Engineer: How does a nanobody grip a surface where acidic and basic side chains sit among greasy ones? Covering a charge costs it its water, so the binder must offer something in return. The target is a YafQ family toxin from a type II toxin-antitoxin system in Actinomycetota.

Target sequence: MLRVAYTAKFQRDVKRLKKKHYDLGPLEALIDLVAQNTPEALEELRRRHNMHDLKGEWSGSRECHVANAGDWLVIWRDEDTFVIFQRTGSHDDLFR

Starting nanobody: QVQLVESGGGLVQAGGSLRLSCAASGRTSSISTMGWFRQAQGKEREFVATINWSDGSTYYTNSVKGRFTISRDDATNTVYLQMNSLKPEDTAIYYCAAWEGYSSTGGQNSLFWDYWGQGTQVTVSS

Modelled complex:
């Protein structure tokens, strides 16, 4: 299992989701899935969460969808021994 | 602002029991979830138990299931942790925590929790 870190922006994003009354269960489960870093977990991220690599200024980071419905994204950066969660929220919140 | 005050910690023999209390004061009407975390010396803080105010649901980390019970008293805004069959590995500082959000998976990630008590020491001797 990889260690997990959070950027200050990710923490602010989570506070915004709490103010919007989101159920944070799906986000918690996604964070745990990313941290597993097993072949099975990566396959689930690709198939059920539409995981893909980002380009440009986000090069080196990955994005996926948190839940089966809605516009809820997570962006993280993989390091050799840990994962840094960078952003979470709607497409408009993240890419405006 | 919310204040959380833990009590009930102490020294107990293995196999014994303790009951921790956490009293919440201040603007407590916004709190929807309370729970317990613990931190053993040299280790990261870990989740122990959650109780959701809205539906009464509870969650426990695997190592305490069947031994620990979280409960609440709405009249006094107090949460309890009944700890039975204590083991030396339960030795830690126990922190009460609370937050204004909701998680359908228990909120085991400490990132989600807004308010924290100062902690109470629990020591289980062999």
């Amino acid at each position: 299992m990889l260690r997990v870190a959070y950027t200050a922006k990710f923490q602010r994003d989570v506070k915004r989701l709490k103010k919007k009354h989101y159920d944070l269960g799906p986000l918690e489960a996604l964070i745990d899935l990313v941290a597993q870093n097993t072949p099975e977990a990566l396959e689930e991220l690709r198939r059920r969460h539409n995981m893909h690599d980002l380009k440009g200024e986000w090069s080196g980071s990955r994005e996926c969808h948190v839940a089966n419905a809605g516009d809820w994204l997570v962006i993280w950066r993989d390091e050799d021994t840990f994962v840094i969660f960078q952003r979470t929220g709607s497409h408009d919140d993240l890419f405006r | 602002q919310v204040q959380l005050v833990e009590s009930g910690g102490g020294l107990v023999q293995a196999g014994g029991s303790l009951r921790l209390s956490c009293a919440a004061s201040g603007r407590t009407s916004s709190i929807s979830t309370m729970g317990w975390f613990r931190q053993a010396q040299g280790k990261e803080r870990e989740f122990v138990a959650t109780i959701n105010w809205s539906d009464g649901s509870t969650y426990y980390t695997n190592s305490v299931k069947g031994r620990f019970t979280i409960s609440r008293d709405d009249a006094t805004n107090t949460v309890y942790l009944q700890m039975n069959s204590l083991k030396p590995e339960d030795t830690a500082i126990y922190y009460c925590a609370a937050w204004e959000g909701y998680s359908s998976t228990g909120g085991q990630n400490s990132l989600f929790w807004d308010y924290w008590g100062q902690g109470t020491q629990v020591t289980v001797s062999s």

Analyst: The binder starts out using its CDR3 loop, where all the mutations discussed here lie. Numbering is sequential along each chain, with no antibody scheme. The structures and every shift in binding are computed, and no measurement confirms them. Each round is compared with the incumbent, the best design so far.

Engineer: Take Q to H at position 108, where the backbone hydrogen-bonds to the target's E28. Is this a weaker or stronger partner?

Analyst: Stronger, by prediction, and it becomes the incumbent. H108 keeps the backbone bond, packs against E28 and adds hydrogen bonds to the target's E28 and D32. The imidazole probably suits these neighbouring helix acids because it offers both a donor and a flat face.

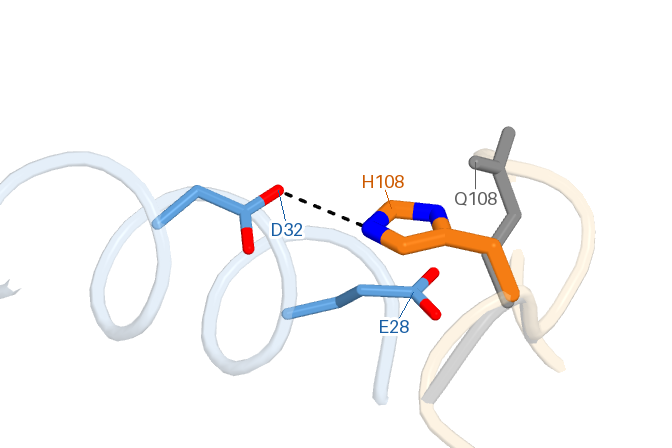
Q to H at position 108 beside the target's E28 and D32, with the old side chain gray, the new one orange and target residues blue. Each close-up shows one of several predicted models, with close polar atoms joined by dashes; only those that persist from model to model count as bonds in the text.

Engineer: S to R at position 104? The serine bonds to the target's D23 through both backbone and side chain. Tighter or looser?

Analyst: Far looser in the prediction. R104 keeps the backbone bond but only rests against D23, with no salt bridge. The binder's Y102 also loses its backbone bond to the target's L24, and W99 leaves the target's K18. A short hydroxyl seems to fit here better than a long cation.

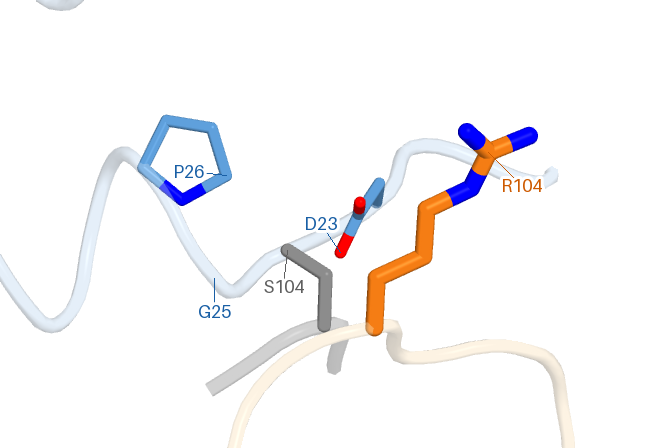
S to R at position 104, with the target's D23, G25 and P26.

Engineer: Now Y to R at position 102, S to G at 104 and F to Y at 112. Besides those bonds at 102 and 104, the tyrosine lies against the target's D23, and F112 covers its V14, L24, L27 and E28. Is this a better binder?

Analyst: No, it is predicted to be much poorer. No reliable pose emerges, so contacts cannot say which mutation is responsible.

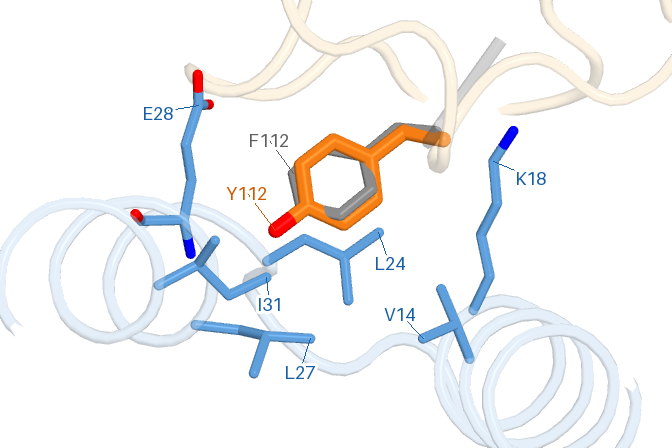
F to Y at position 112 among the target's V14, K18, L24, L27, E28 and I31.

Engineer: Characterise S to V at position 104 with F to I at 112, again replacing the serine on the target's D23 and the ring on its greasy patch.

Analyst: Strongly unfavourable, as computed, and the binder's placement is uncertain. Valine cannot supply the hydroxyl bond, and isoleucine branches close to the backbone. Either might matter.

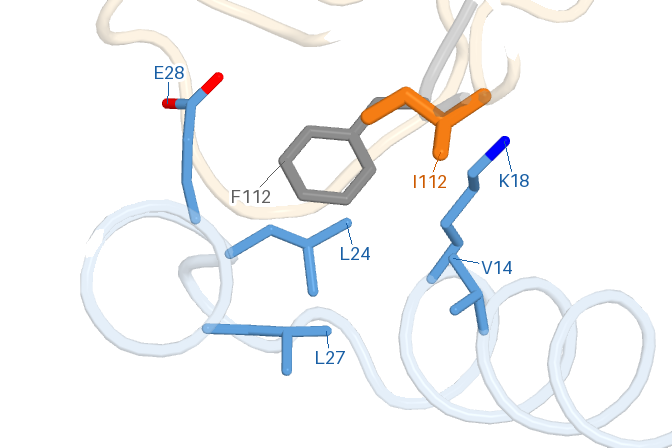
F to I at position 112, laid onto the earlier design's pose, with the target's V14, K18, L24, L27 and E28.

Engineer: Consider N to Y at position 109, L to I at 111 and F to L at 112. N109 bonds to the target's Y6 and E28, L111 touches its Y6, F10 and Q11, and F112 fills that patch. Help or hurt?

Analyst: They help, by prediction, and all three are carried forward. Y109 gives up the Y6 bond but lies against the target's V4, E28, I31 and D32, hydrogen-bonding to D32. I111 keeps the same neighbours. L112 touches less, L24 and E28, while retaining a backbone bond to K18. The set may simply fit the helices better; no single mutation can take the credit.

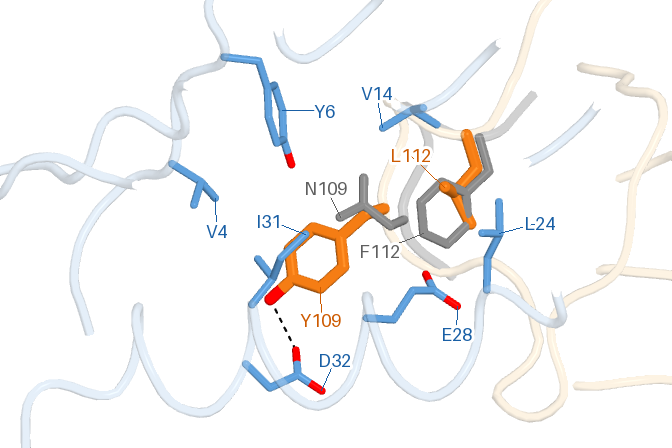
F to L at position 112 and N to Y at 109, with the target's V4, Y6, V14, L24, E28, I31 and D32.

Engineer: Does Y to A at position 102 with G to T at 107 lose or gain affinity? Y102 contacts the target's D23 and L24, and the glycine backbone bonds to its E28.

Analyst: It loses a great deal of predicted affinity, with no dependable pose. Removing the ring could cost packing, while threonine could restrict a turn that glycine makes easily.

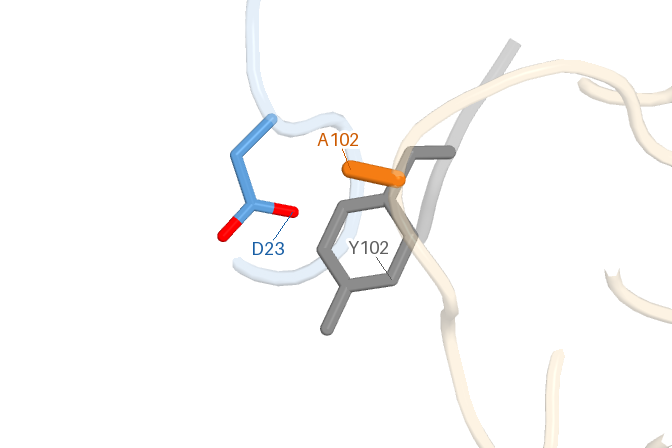
Y to A at position 102 beside the target's D23.

Engineer: Try G to H at position 107 and Y to R at 109, replacing the glycine at the target's E28 and the ring over its I31 and D32. Weaker or stronger?

Analyst: Weaker, the prediction says. H107 keeps the backbone bond and R109 forms a salt bridge with D32. Despite some new contacts with the target's V14 and K18, the binder's Y102 and S103 lose their hydrogen bonds to L24, G25 and E28, which may outweigh the gains.

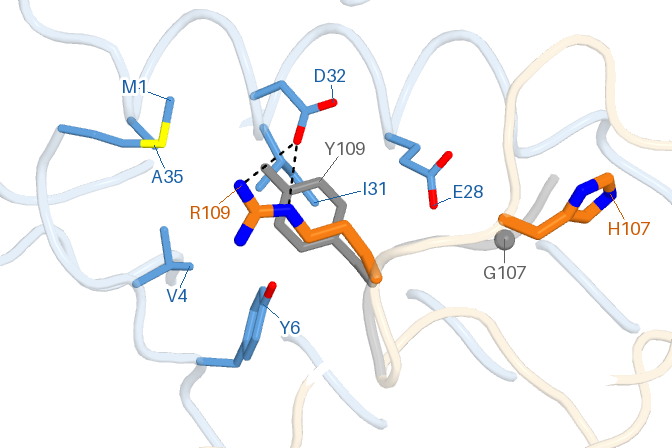
Y to R at position 109 and G to H at 107, with target residues including Y6, E28, I31 and D32.

Engineer: And Y to R at position 109 alone, removing the same ring and its D32 hydrogen bond? Tighter or looser than the incumbent?

Analyst: Much looser, as modelled. The salt bridge forms again, and the same bonds from Y102 and S103 vanish. Arginine appears to reach the target's acid at the expense of the loop's seating. H107 apparently softened that damage, though the contacts do not make clear how.

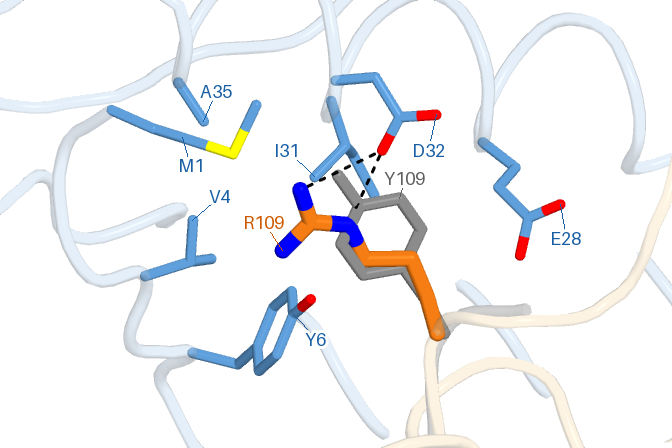
Y to R at position 109, with target residues including V4, Y6, E28, I31 and D32.

Engineer: What about S to T at position 103 with Y to F at 109? S103 touches the target's L24 and bonds to its G25 backbone and E28; Y109 bonds to E28 and D32. A better binder?

Analyst: No, far poorer by prediction. T103 only grazes the target's H21, Y22 and D23. F109 sits against Y6, E28 and I31 without hydrogen bonds, and Y102 loses its backbone bond. Threonine's extra methyl may crowd a close-fitting spot, but the two effects are not separated.

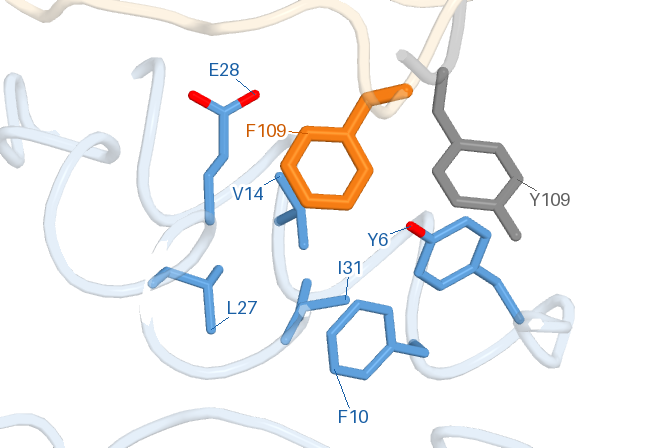
Y to F at position 109, with the old binder laid onto the new pose, beside the target's Y6, F10, V14, L27, E28 and I31.

Engineer: Characterise Y to I at position 102, H to I at 108 and L to F at 112. The old residues meet the target's D23 and L24, its E28 and D32, and its K18, L24 and E28, respectively.

Analyst: The computed effect is very unfavourable. F112 covers more greasy surface, but I108 keeps only its backbone bond. I102 touches H21 and D23 without bonding to L24, and S103 loses its hydrogen bonds. Extra packing probably cannot repay those polar losses.

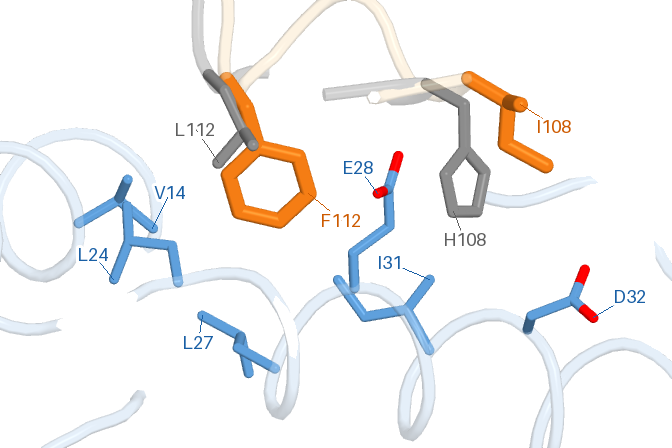
L to F at position 112 and H to I at 108, with the target's V14, L24, L27, E28, I31 and D32.

Engineer: Does W to F at position 99 with W to Y at 113 help or hurt? W99 leans on the target's K18 and L24; W113 has no lasting contact with the target.

Analyst: It is predicted to help, and the pair joins the incumbent. F99 just brushes K18, and Y113 stays off the target, so contacts do not explain the gain. Smaller rings might let the loop settle better.

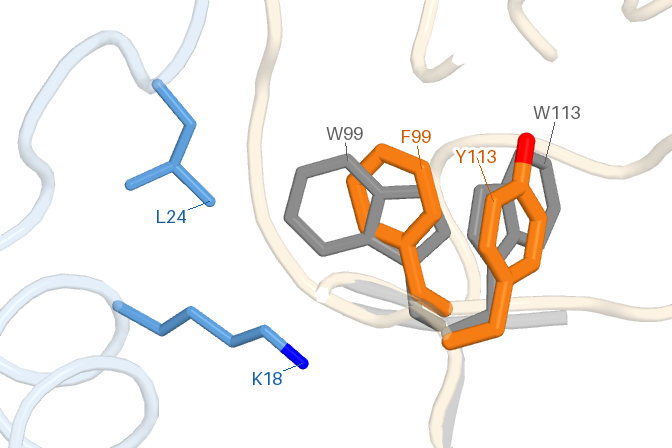
W to F at position 99 and W to Y at 113, with the target's K18 and L24.

Engineer: Next, H to S at position 108, Y to N at 109 and D to Y at 114. H108 and Y109 engage the target's E28 and D32, and D114 forms a salt bridge with its K18. Affinity lost or gained?

Analyst: A large predicted loss. S108 and N109 still bond to E28, and N109 reaches Y6, but neither holds D32. Y114 rests on the target's K15 with no salt bridge. Releasing both D32 and that charge pair is a plausible cause.

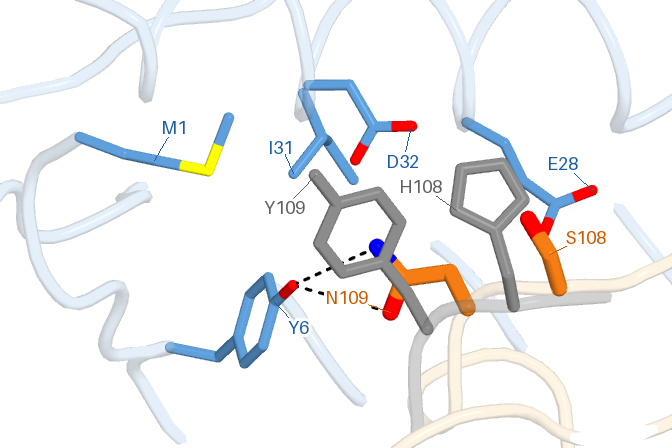
Y to N at position 109 and H to S at 108, with the target's M1, Y6, E28, I31 and D32.

Engineer: Take E to W at position 100, H to N at 108 and L to N at 112. E100 hardly meets the target's K18, H108 holds its two helix acids, and L112 lies on its L24 and E28. Weaker or stronger?

Analyst: Far weaker in the prediction, without a trustworthy pose. A polar amide on a greasy patch is one suspect, alongside the lost imidazole and the bulky tryptophan.

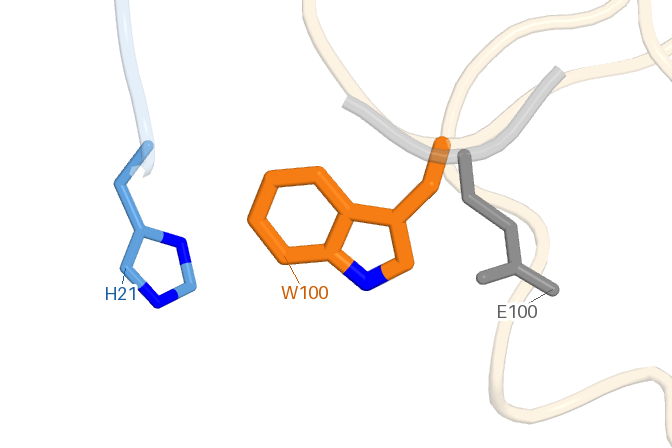
E to W at position 100, laid onto the earlier design's pose, near the target's H21.

Engineer: S to D at position 104 and G to A at 107, where the old residues bond to the target's D23 and E28. Tighter or looser?

Analyst: Predicted to be far looser, and no convincing pose is found. Aspartate would face another acid, and alanine might strain the turn.

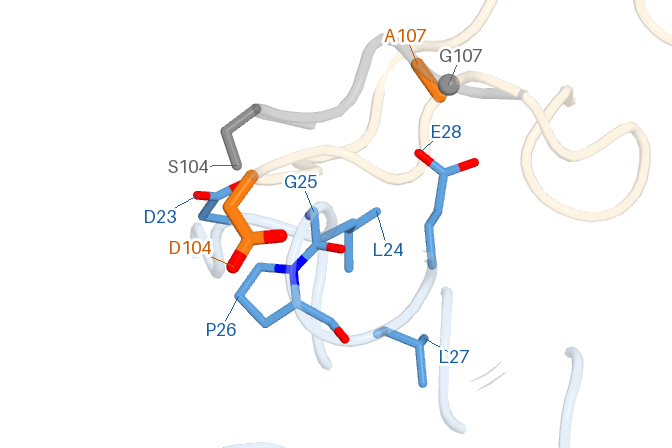
S to D at position 104 and G to A at 107, laid onto the earlier design's pose, along the target's D23 through E28.

Engineer: Is T to S at position 105 with G to Y at 107 a better binder? T105 sits on the target's G25 and bonds to its backbone and to E28, which G107 also holds.

Analyst: No, a much poorer one, as computed. Y107 packs against the target's L24, G25 and E28 and bonds to the L24 backbone. But S105 scarcely makes contact, and Y102 and S103 lose their bonds to L24 and G25. The ring may be displacing its neighbours, though the serine could contribute.

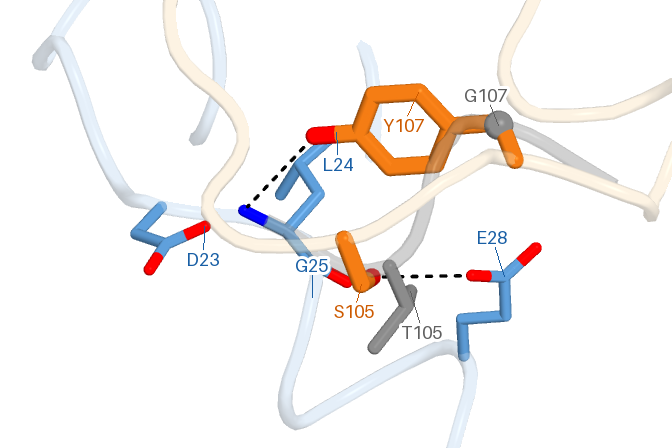
G to Y at position 107 and T to S at 105, with the target's D23, L24, G25 and E28.

Engineer: Characterise Y to A at position 109, where the ring lies on the target's E28, I31 and D32 and bonds to D32.

Analyst: Neutral: predicted binding is about the same, and the incumbent keeps its tyrosine. A109 retains the backbone bond and some packing on E28. The ring therefore seems dispensable, which suggests that arginine actively disturbed the loop.

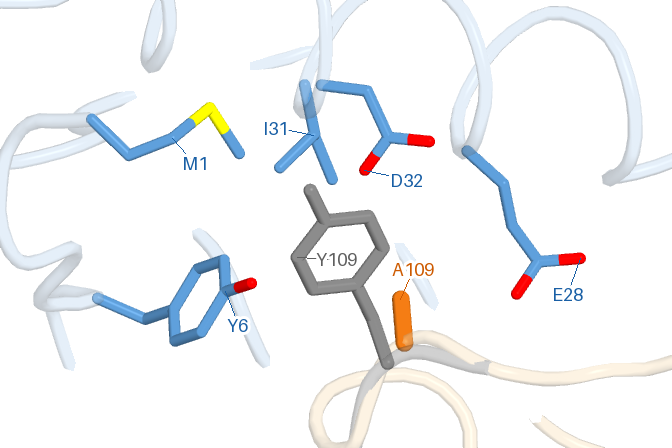
Y to A at position 109, with the target's M1, Y6, E28, I31 and D32.

Engineer: Do G to S at position 106, G to H at 107 and Y to S at 109 help or hurt? G106 skims the target's E28, G107 and Y109 bond to it through their backbones, and Y109 also reaches I31 and D32.

Analyst: They hurt badly, by prediction. The pose shifts, all three new residues touch only lightly, and S103 and T105 lose contacts. Since alanine is tolerated at 109, replacing both glycines is the likelier cause, though it is not isolated.

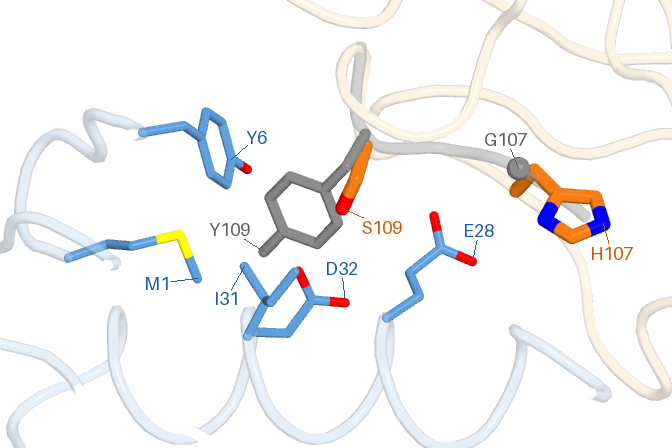
Y to S at position 109 and G to H at 107, with the target's M1, Y6, E28, I31 and D32.

Engineer: Which design comes out best overall?

Analyst: The one carrying F99, H108, Y109, I111, L112 and Y113. It is predicted to bind far better than the start, with a confidently modelled interface that includes a salt bridge from its framework E44 to the target's R3.

Final nanobody: QVQLVESGGGLVQAGGSLRLSCAASGRTSSISTMGWFRQAQGKEREFVATINWSDGSTYYTNSVKGRFTISRDDATNTVYLQMNSLKPEDTAIYYCAAFEGYSSTGGHYSILYDYWGQGTQVTVSS

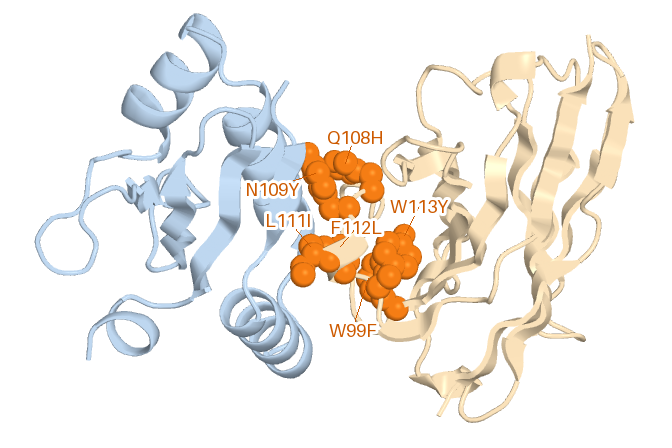
The whole final complex, with the target pale blue, the binder pale orange and the side chains that differ from the start as orange spheres.

Engineer: So what does this target want from a binder?

Analyst: The predictions favor a loop that lines the target's D23 to E28 with hydrogen bonds. On the binder, that means Y102 with its backbone bond to L24, small hydroxyl side chains at 103 to 105, and glycine at 107. Histidine at 108, bridging E28 and D32, is the one gain traced to a single mutation. Position 109 bonds to E28 through its backbone and accepts tyrosine or alanine. Aliphatic residues at 111 and 112 cover the target's greasy patches, D114 pairs with its K18, and smaller aromatics at 99 and 113 are favored as a pair.

The predictions disfavor arginine at 104 or 109, even with acids close by. They also argue against replacing the loop's glycines, though that evidence comes only from combined mutations, and against added packing that costs the hydrogen bonds at 102 and 103.